Client: A tyrosine stands out on the first helix of our target, the transcriptional regulator RutR, offering both an aromatic ring and a hydroxyl. What suits the surface around it?

The target is: MAIREYIRLKLEVSRDHPQASKLFCLEMLQGAPLLMGELTGDLKALVDEKSAIVSGWIDRGKLAPVDPQHLIFMIWATTQHYADFATQVEAVTGATLQDAAFFEQTVDNVQRMIIEGIRVR

The starting minibinder is: MNEKLLKIIKEILKLQLKIQMGLVLENFEDDDDEKDIKKIAKKVRKEIKKEFSKLNKKVKKYLKEN

Consultant: The binder meets that surface with two helices and their connecting loop. Every structure and every effect on binding here is a computed prediction, with nothing measured.

Client: With binder Leu25 to Phe, Arg45 to Thr and Ile48 to Leu, does it hold on as well as before?

Consultant: No, it is predicted to hold less well. Phe25 adds the target's Trp57, but on the second helix, Thr45 loses salt bridges to target Glu5 and Glu12, and Leu48 only grazes target Val13. The lost charge may matter, though no change is isolated.

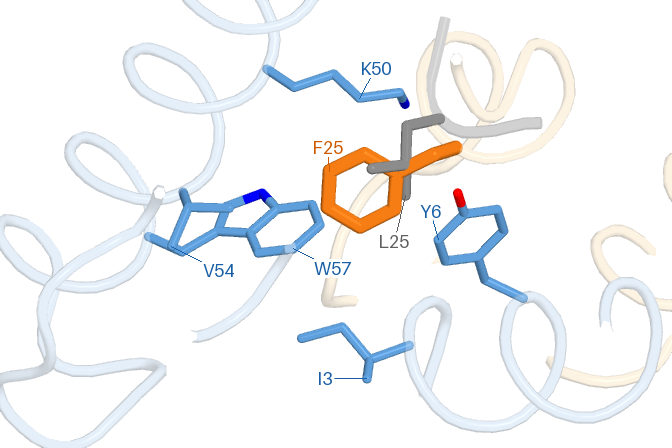
Leu25 to Phe, old side chain gray and new orange, with target residues including Tyr6, Lys50 and Trp57 in blue. Each close-up shows one of several predicted models, with close polar atoms joined by dashes; some don't hold up in repeat predictions, and the text doesn't count them.

Client: Is Phe28 to Ser with Arg45 to Lys and Ile48 to Val a downgrade?

Consultant: Yes, a predicted downgrade. Lys45 keeps the bridge to target Glu12 but loses Glu5, while the smaller Ser28 and Val48 scarcely reach target Ala2 and Val13. Any of these losses could contribute.

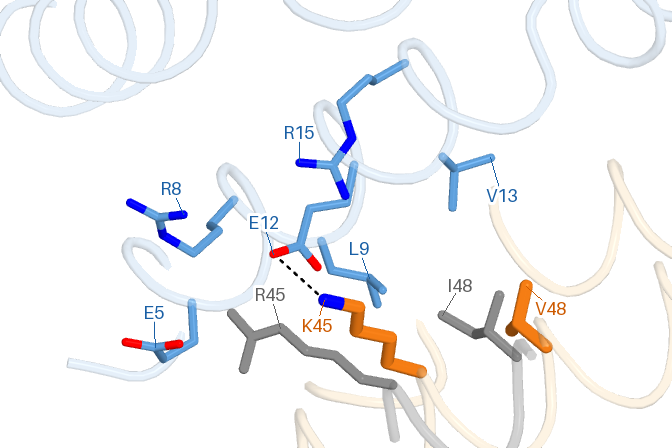
Arg45 to Lys and Ile48 to Val, with target Glu5, Glu12 and Val13.

Client: Will Phe52 to Leu engage the target more strongly?

Consultant: No, less strongly, as modelled. On the second helix, Phe52 spans target His17 and Ala20. Leucine reaches only His17, suggesting that this patch needs the broader ring.

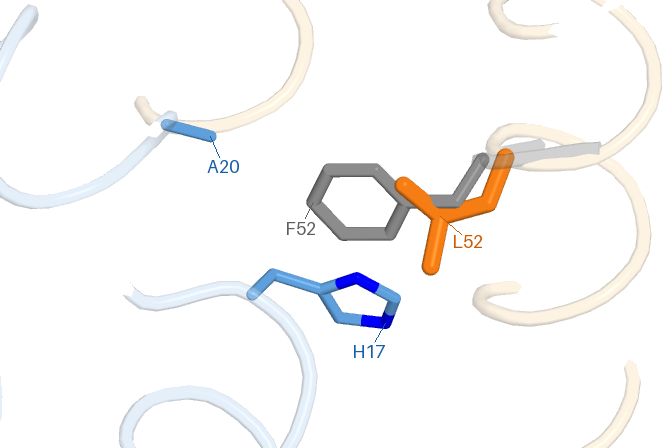
Phe52 to Leu beside target His17 and Ala20.

Client: Does Glu26 to Leu preserve the hold?

Consultant: Yes, it is expected to hold just as well. Leucine removes a negative charge near target Glu49 and adds Trp57, but binder Gln20 and Asp30 lose polar contacts. These effects may cancel, and the start remains the running best.

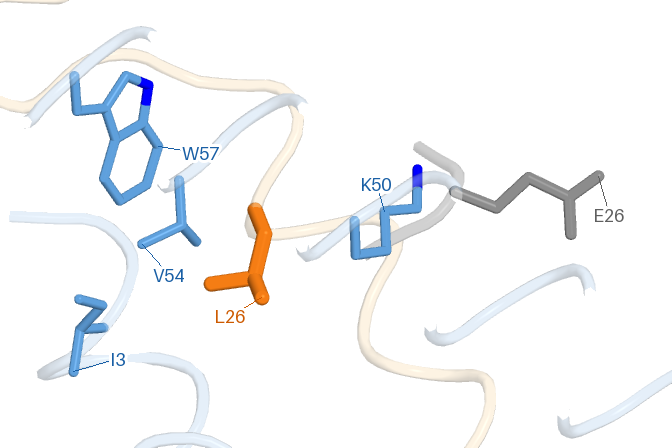
Glu26 to Leu near target Lys50 and Trp57, with the old binder overlaid on the new pose.

Client: Should Gln16 to Tyr, Val24 to Leu and Leu25 to Arg count as a downgrade?

Consultant: No, a predicted upgrade, and all three first-helix changes carry forward. Tyr16 keeps target Ser21 and Phe24, adds Ala20 and hydrogen-bonds to Ser21. Leu24 trades target Leu9 for Leu46 and Lys50. Arg25 leaves target Tyr6 for Leu46 and a backbone hydrogen bond with Lys50. The credit belongs to the set.

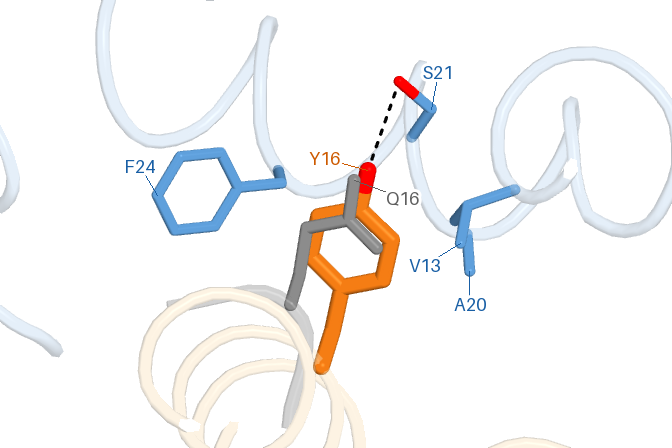
Gln16 to Tyr among target Ala20, Ser21 and Phe24.

Client: Will Leu13 to Phe strengthen the engagement?

Consultant: No, modelled binding weakens. Leu13 nestles among target Leu23, Phe24, Glu27, Leu34 and Leu35. With phenylalanine the binder shifts, and the ring meets target Phe24, Glu38, Asp42 and Leu43. It may be too bulky for the original niche.

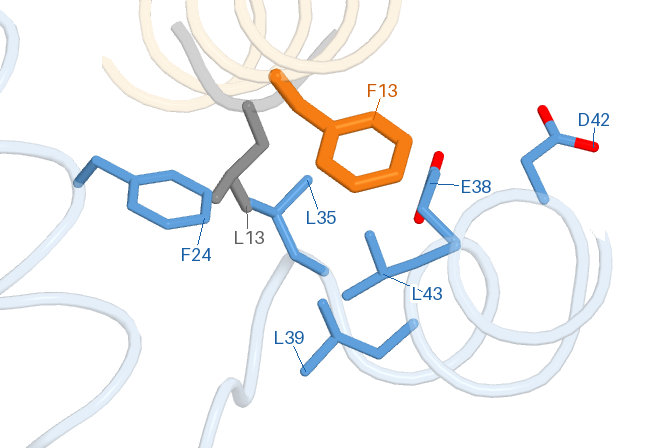
Leu13 to Phe near target Phe24, Glu38 and Leu43, with the old binder overlaid on the new pose.

Client: With Val44 to Asp and Phe52 to Leu, is the hold as good?

Consultant: No, the predicted hold is poorer. Leu52 again loses target Ala20. Asp44 gives up a faint contact with target Leu9, and binder Ile37 and Ala41 lose target Glu5. Aspartate may unsettle the second helix, but its share is unclear.

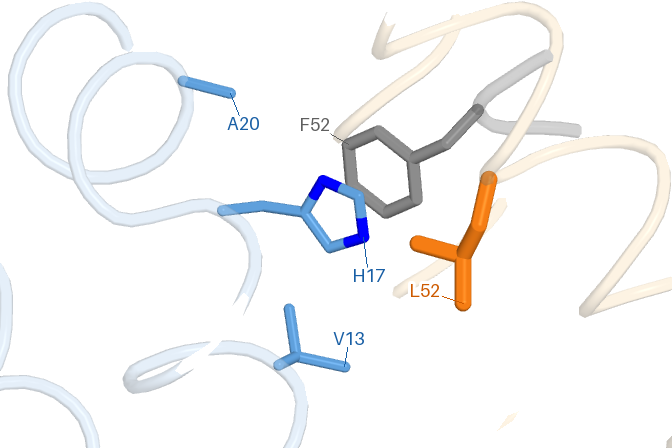
Phe52 to Leu with target Val13, His17 and Ala20.

Client: Is Leu13 to Lys a step down?

Consultant: No, a computed step up, giving a new running best. Lysine still lies against target Leu23, Glu27 and Leu34, and now forms a salt bridge with Glu27. A slender hydrocarbon stem with a positive tip seems to suit this greasy patch with its acidic edge.

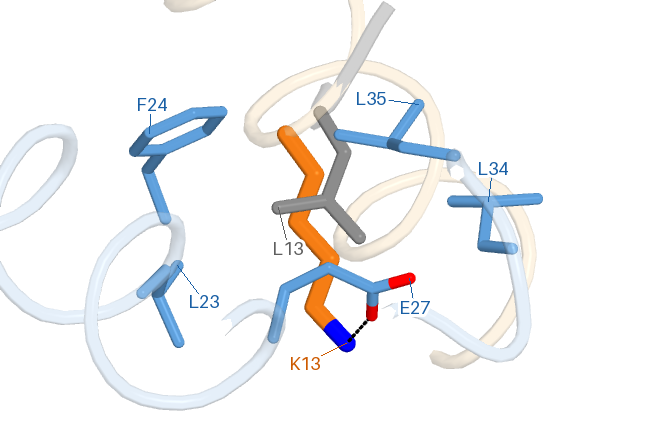
Leu13 to Lys among target Leu23, Glu27 and Leu34.

Client: Will Asn27 to Asp make the binder engage more strongly?

Consultant: No, far less strongly in the prediction. Asn27, ending the first helix, rests against target Tyr6. Aspartate finds no stable partner, the binder shifts, and its Lys13 loses packing against target Leu23 and Glu27. A negative charge appears unwelcome here.

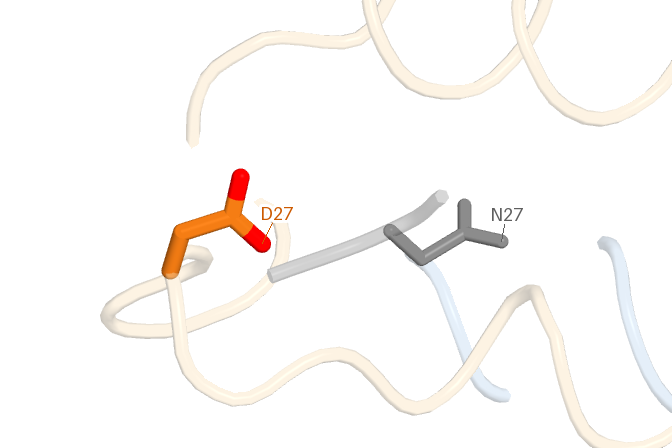
Asn27 to Asp, with the old binder overlaid on the new pose.

Client: Does the hold survive Leu24 to Met with Arg45 to Pro?

Consultant: The expected hold is far weaker. Met24 reaches further, to target Ile72 and Trp76, but Pro45 loses both salt bridges and the contact with target Leu9. Proline also disrupts helices, making it the likelier culprit, though this round cannot separate the two.

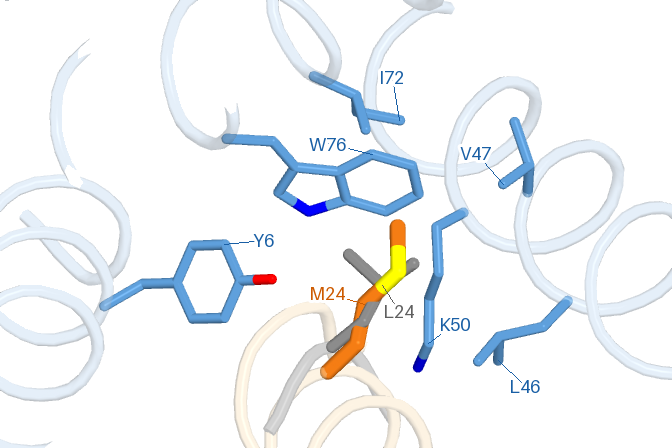
Leu24 to Met among target Tyr6, Leu46, Ile72 and Trp76.

Client: Is Ile37 to Val with Ile48 to Val a downgrade?

Consultant: No, essentially a lateral move by prediction, and neither is kept. Val37 loses target Met1 but retains Ala2 and Glu5, while position 48 only brushes target Val13 and His17 either way. Both second-helix positions seem to tolerate trimming.

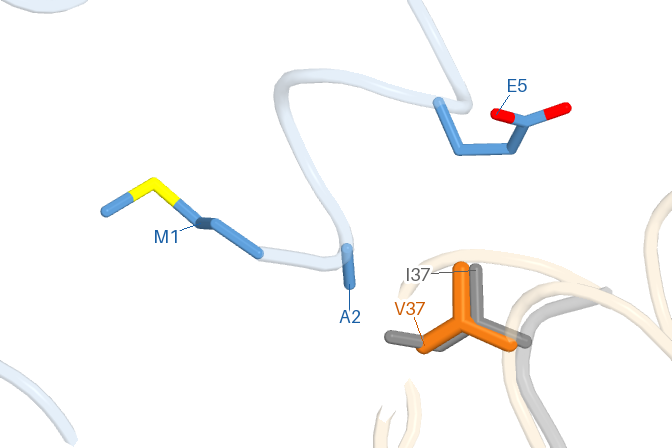
Ile37 to Val beside target Met1, Ala2 and Glu5.

Client: Will Glu29 to Gln and Asp30 to Glu, in the loop, tighten the engagement?

Consultant: Yes, predicted binding is stronger, and both carry forward. Gln29 gives up a salt bridge to target Lys50. Glu30 trades bonds to target Trp57 and Arg60 for packing against Ile53, and binder Glu34 hydrogen-bonds to the backbone of target Met1. These contacts do not readily explain the gain.

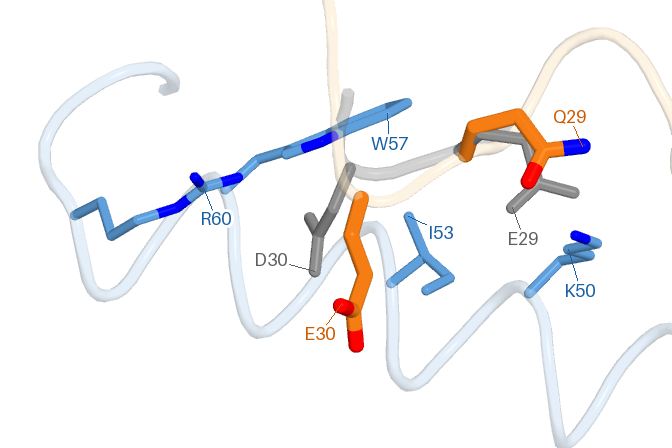
Glu29 to Gln and Asp30 to Glu near target Lys50, Ile53, Trp57 and Arg60.

Client: Does the Arg25 to Pro variant hold on as well?

Consultant: No, far less well, as computed. The packing against target Leu46 and the backbone hydrogen bond with Lys50 both disappear. Proline lacks the amide hydrogen that helices rely on, so it probably distorts this turn.

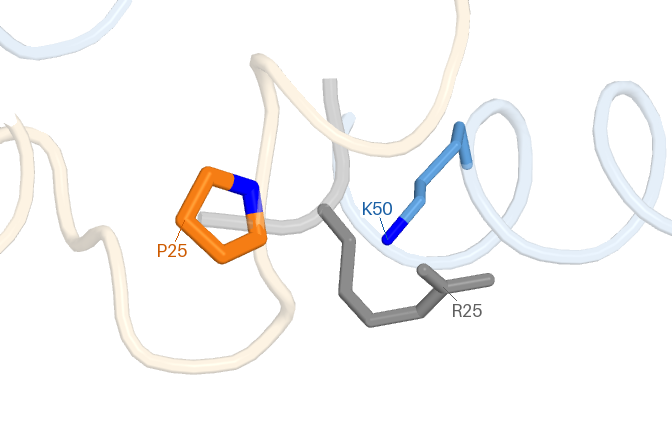
Arg25 to Pro beside target Lys50, with the old binder overlaid on the new pose.

Client: Would Leu23 to Ile with Phe28 to Ile be a setback?

Consultant: No, the prediction is about level, so the running best stays. Ile23 keeps target Tyr6 and Leu9 but loses Lys10. Ile28 retains the ring's target partners, Tyr6, Lys50, Val54 and Trp57, and adds Ile53. Hydrophobic bulk may be enough there.

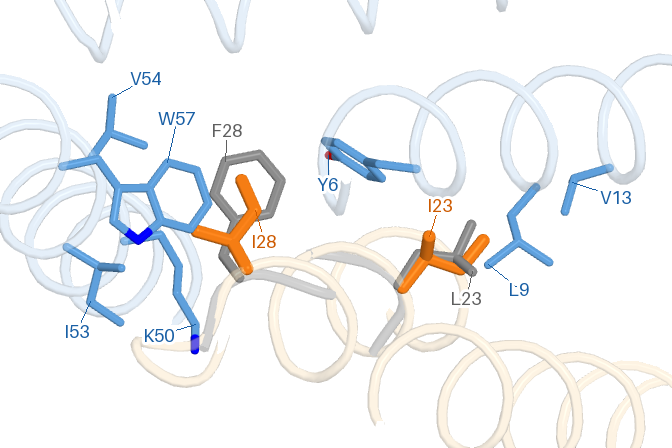
Leu23 to Ile and Phe28 to Ile among target Tyr6, Leu9, Val54 and Trp57.

Client: Will Glu34 to Asp and Ile37 to Val engage the target more strongly?

Consultant: No, about as strongly in the model, and neither is kept. Both shortened second-helix residues lose target Met1, which suggests that it contributes little.

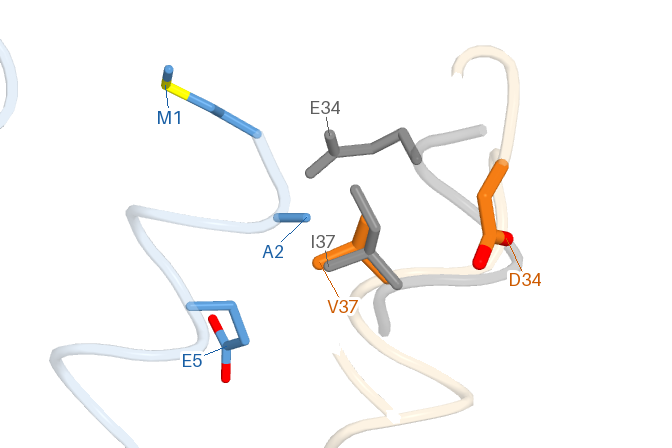
Glu34 to Asp and Ile37 to Val near target Met1, Ala2 and Glu5.

Client: With Asn27 to Ile and Asp36 to Asn, does it still hold as well?

Consultant: Yes, and it is predicted to hold even better, so both are kept. Ile27 retains target Tyr6 and adds Ala2 and Leu9, a nonpolar cluster suited to isoleucine. Position 36 has no lasting target contact before or after, so Ile27 is the likelier contributor, though it is not isolated.

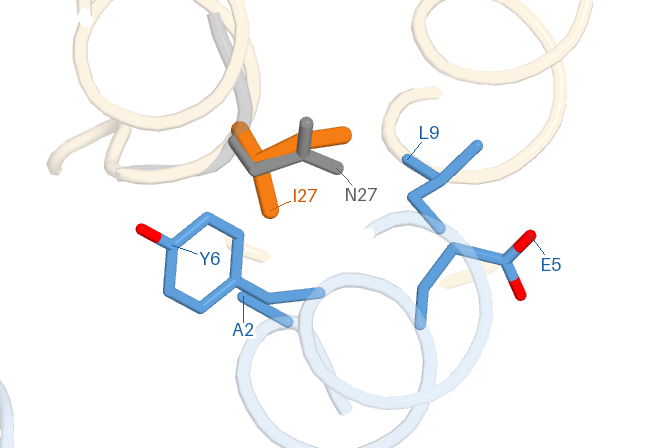
Asn27 to Ile among target Ala2, Tyr6 and Leu9.

Client: Which design comes out best overall?

Consultant: That one, with a confidently modelled interface and far better predicted binding than the start. Its sequence is: MNEKLLKIIKEIKKLYLKIQMGLLREIFQEDDDEKNIKKIAKKVRKEIKKEFSKLNKKVKKYLKEN

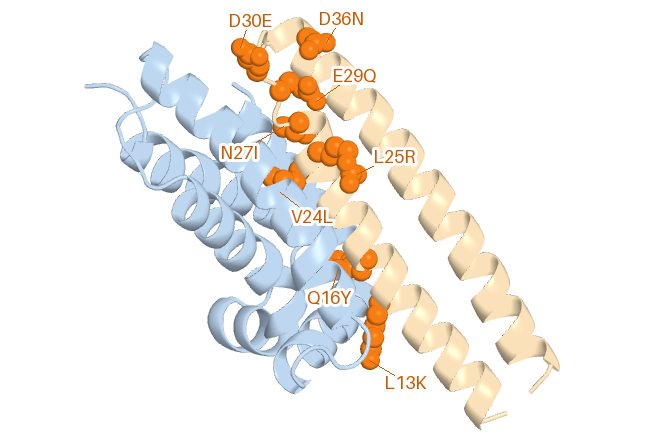
The final complex, target pale blue and binder pale orange, with side chains that differ from the start as orange spheres.

Client: What does this target want from a binder?

Consultant: The predictions favor hydrophobic side chains at binder positions 23, 24, 27 and 28, gathered around target Tyr6. Earlier on the first helix, they favor Lys13 paired with target Glu27, and the best design sets Tyr16 against target Ser21 and Phe24. Its Arg25 meets target Leu46 and Lys50, while its acidic loop residues Glu30 and Asp32 pair with target Arg60 and Lys62.

On the second helix, they favor keeping Arg45 between target Glu5 and Glu12, and an aromatic ring at 52 across target His17 and Ala20. They argue against phenylalanine at binder position 13, aspartate at 27, leucine at 52 and proline in the contacting helices.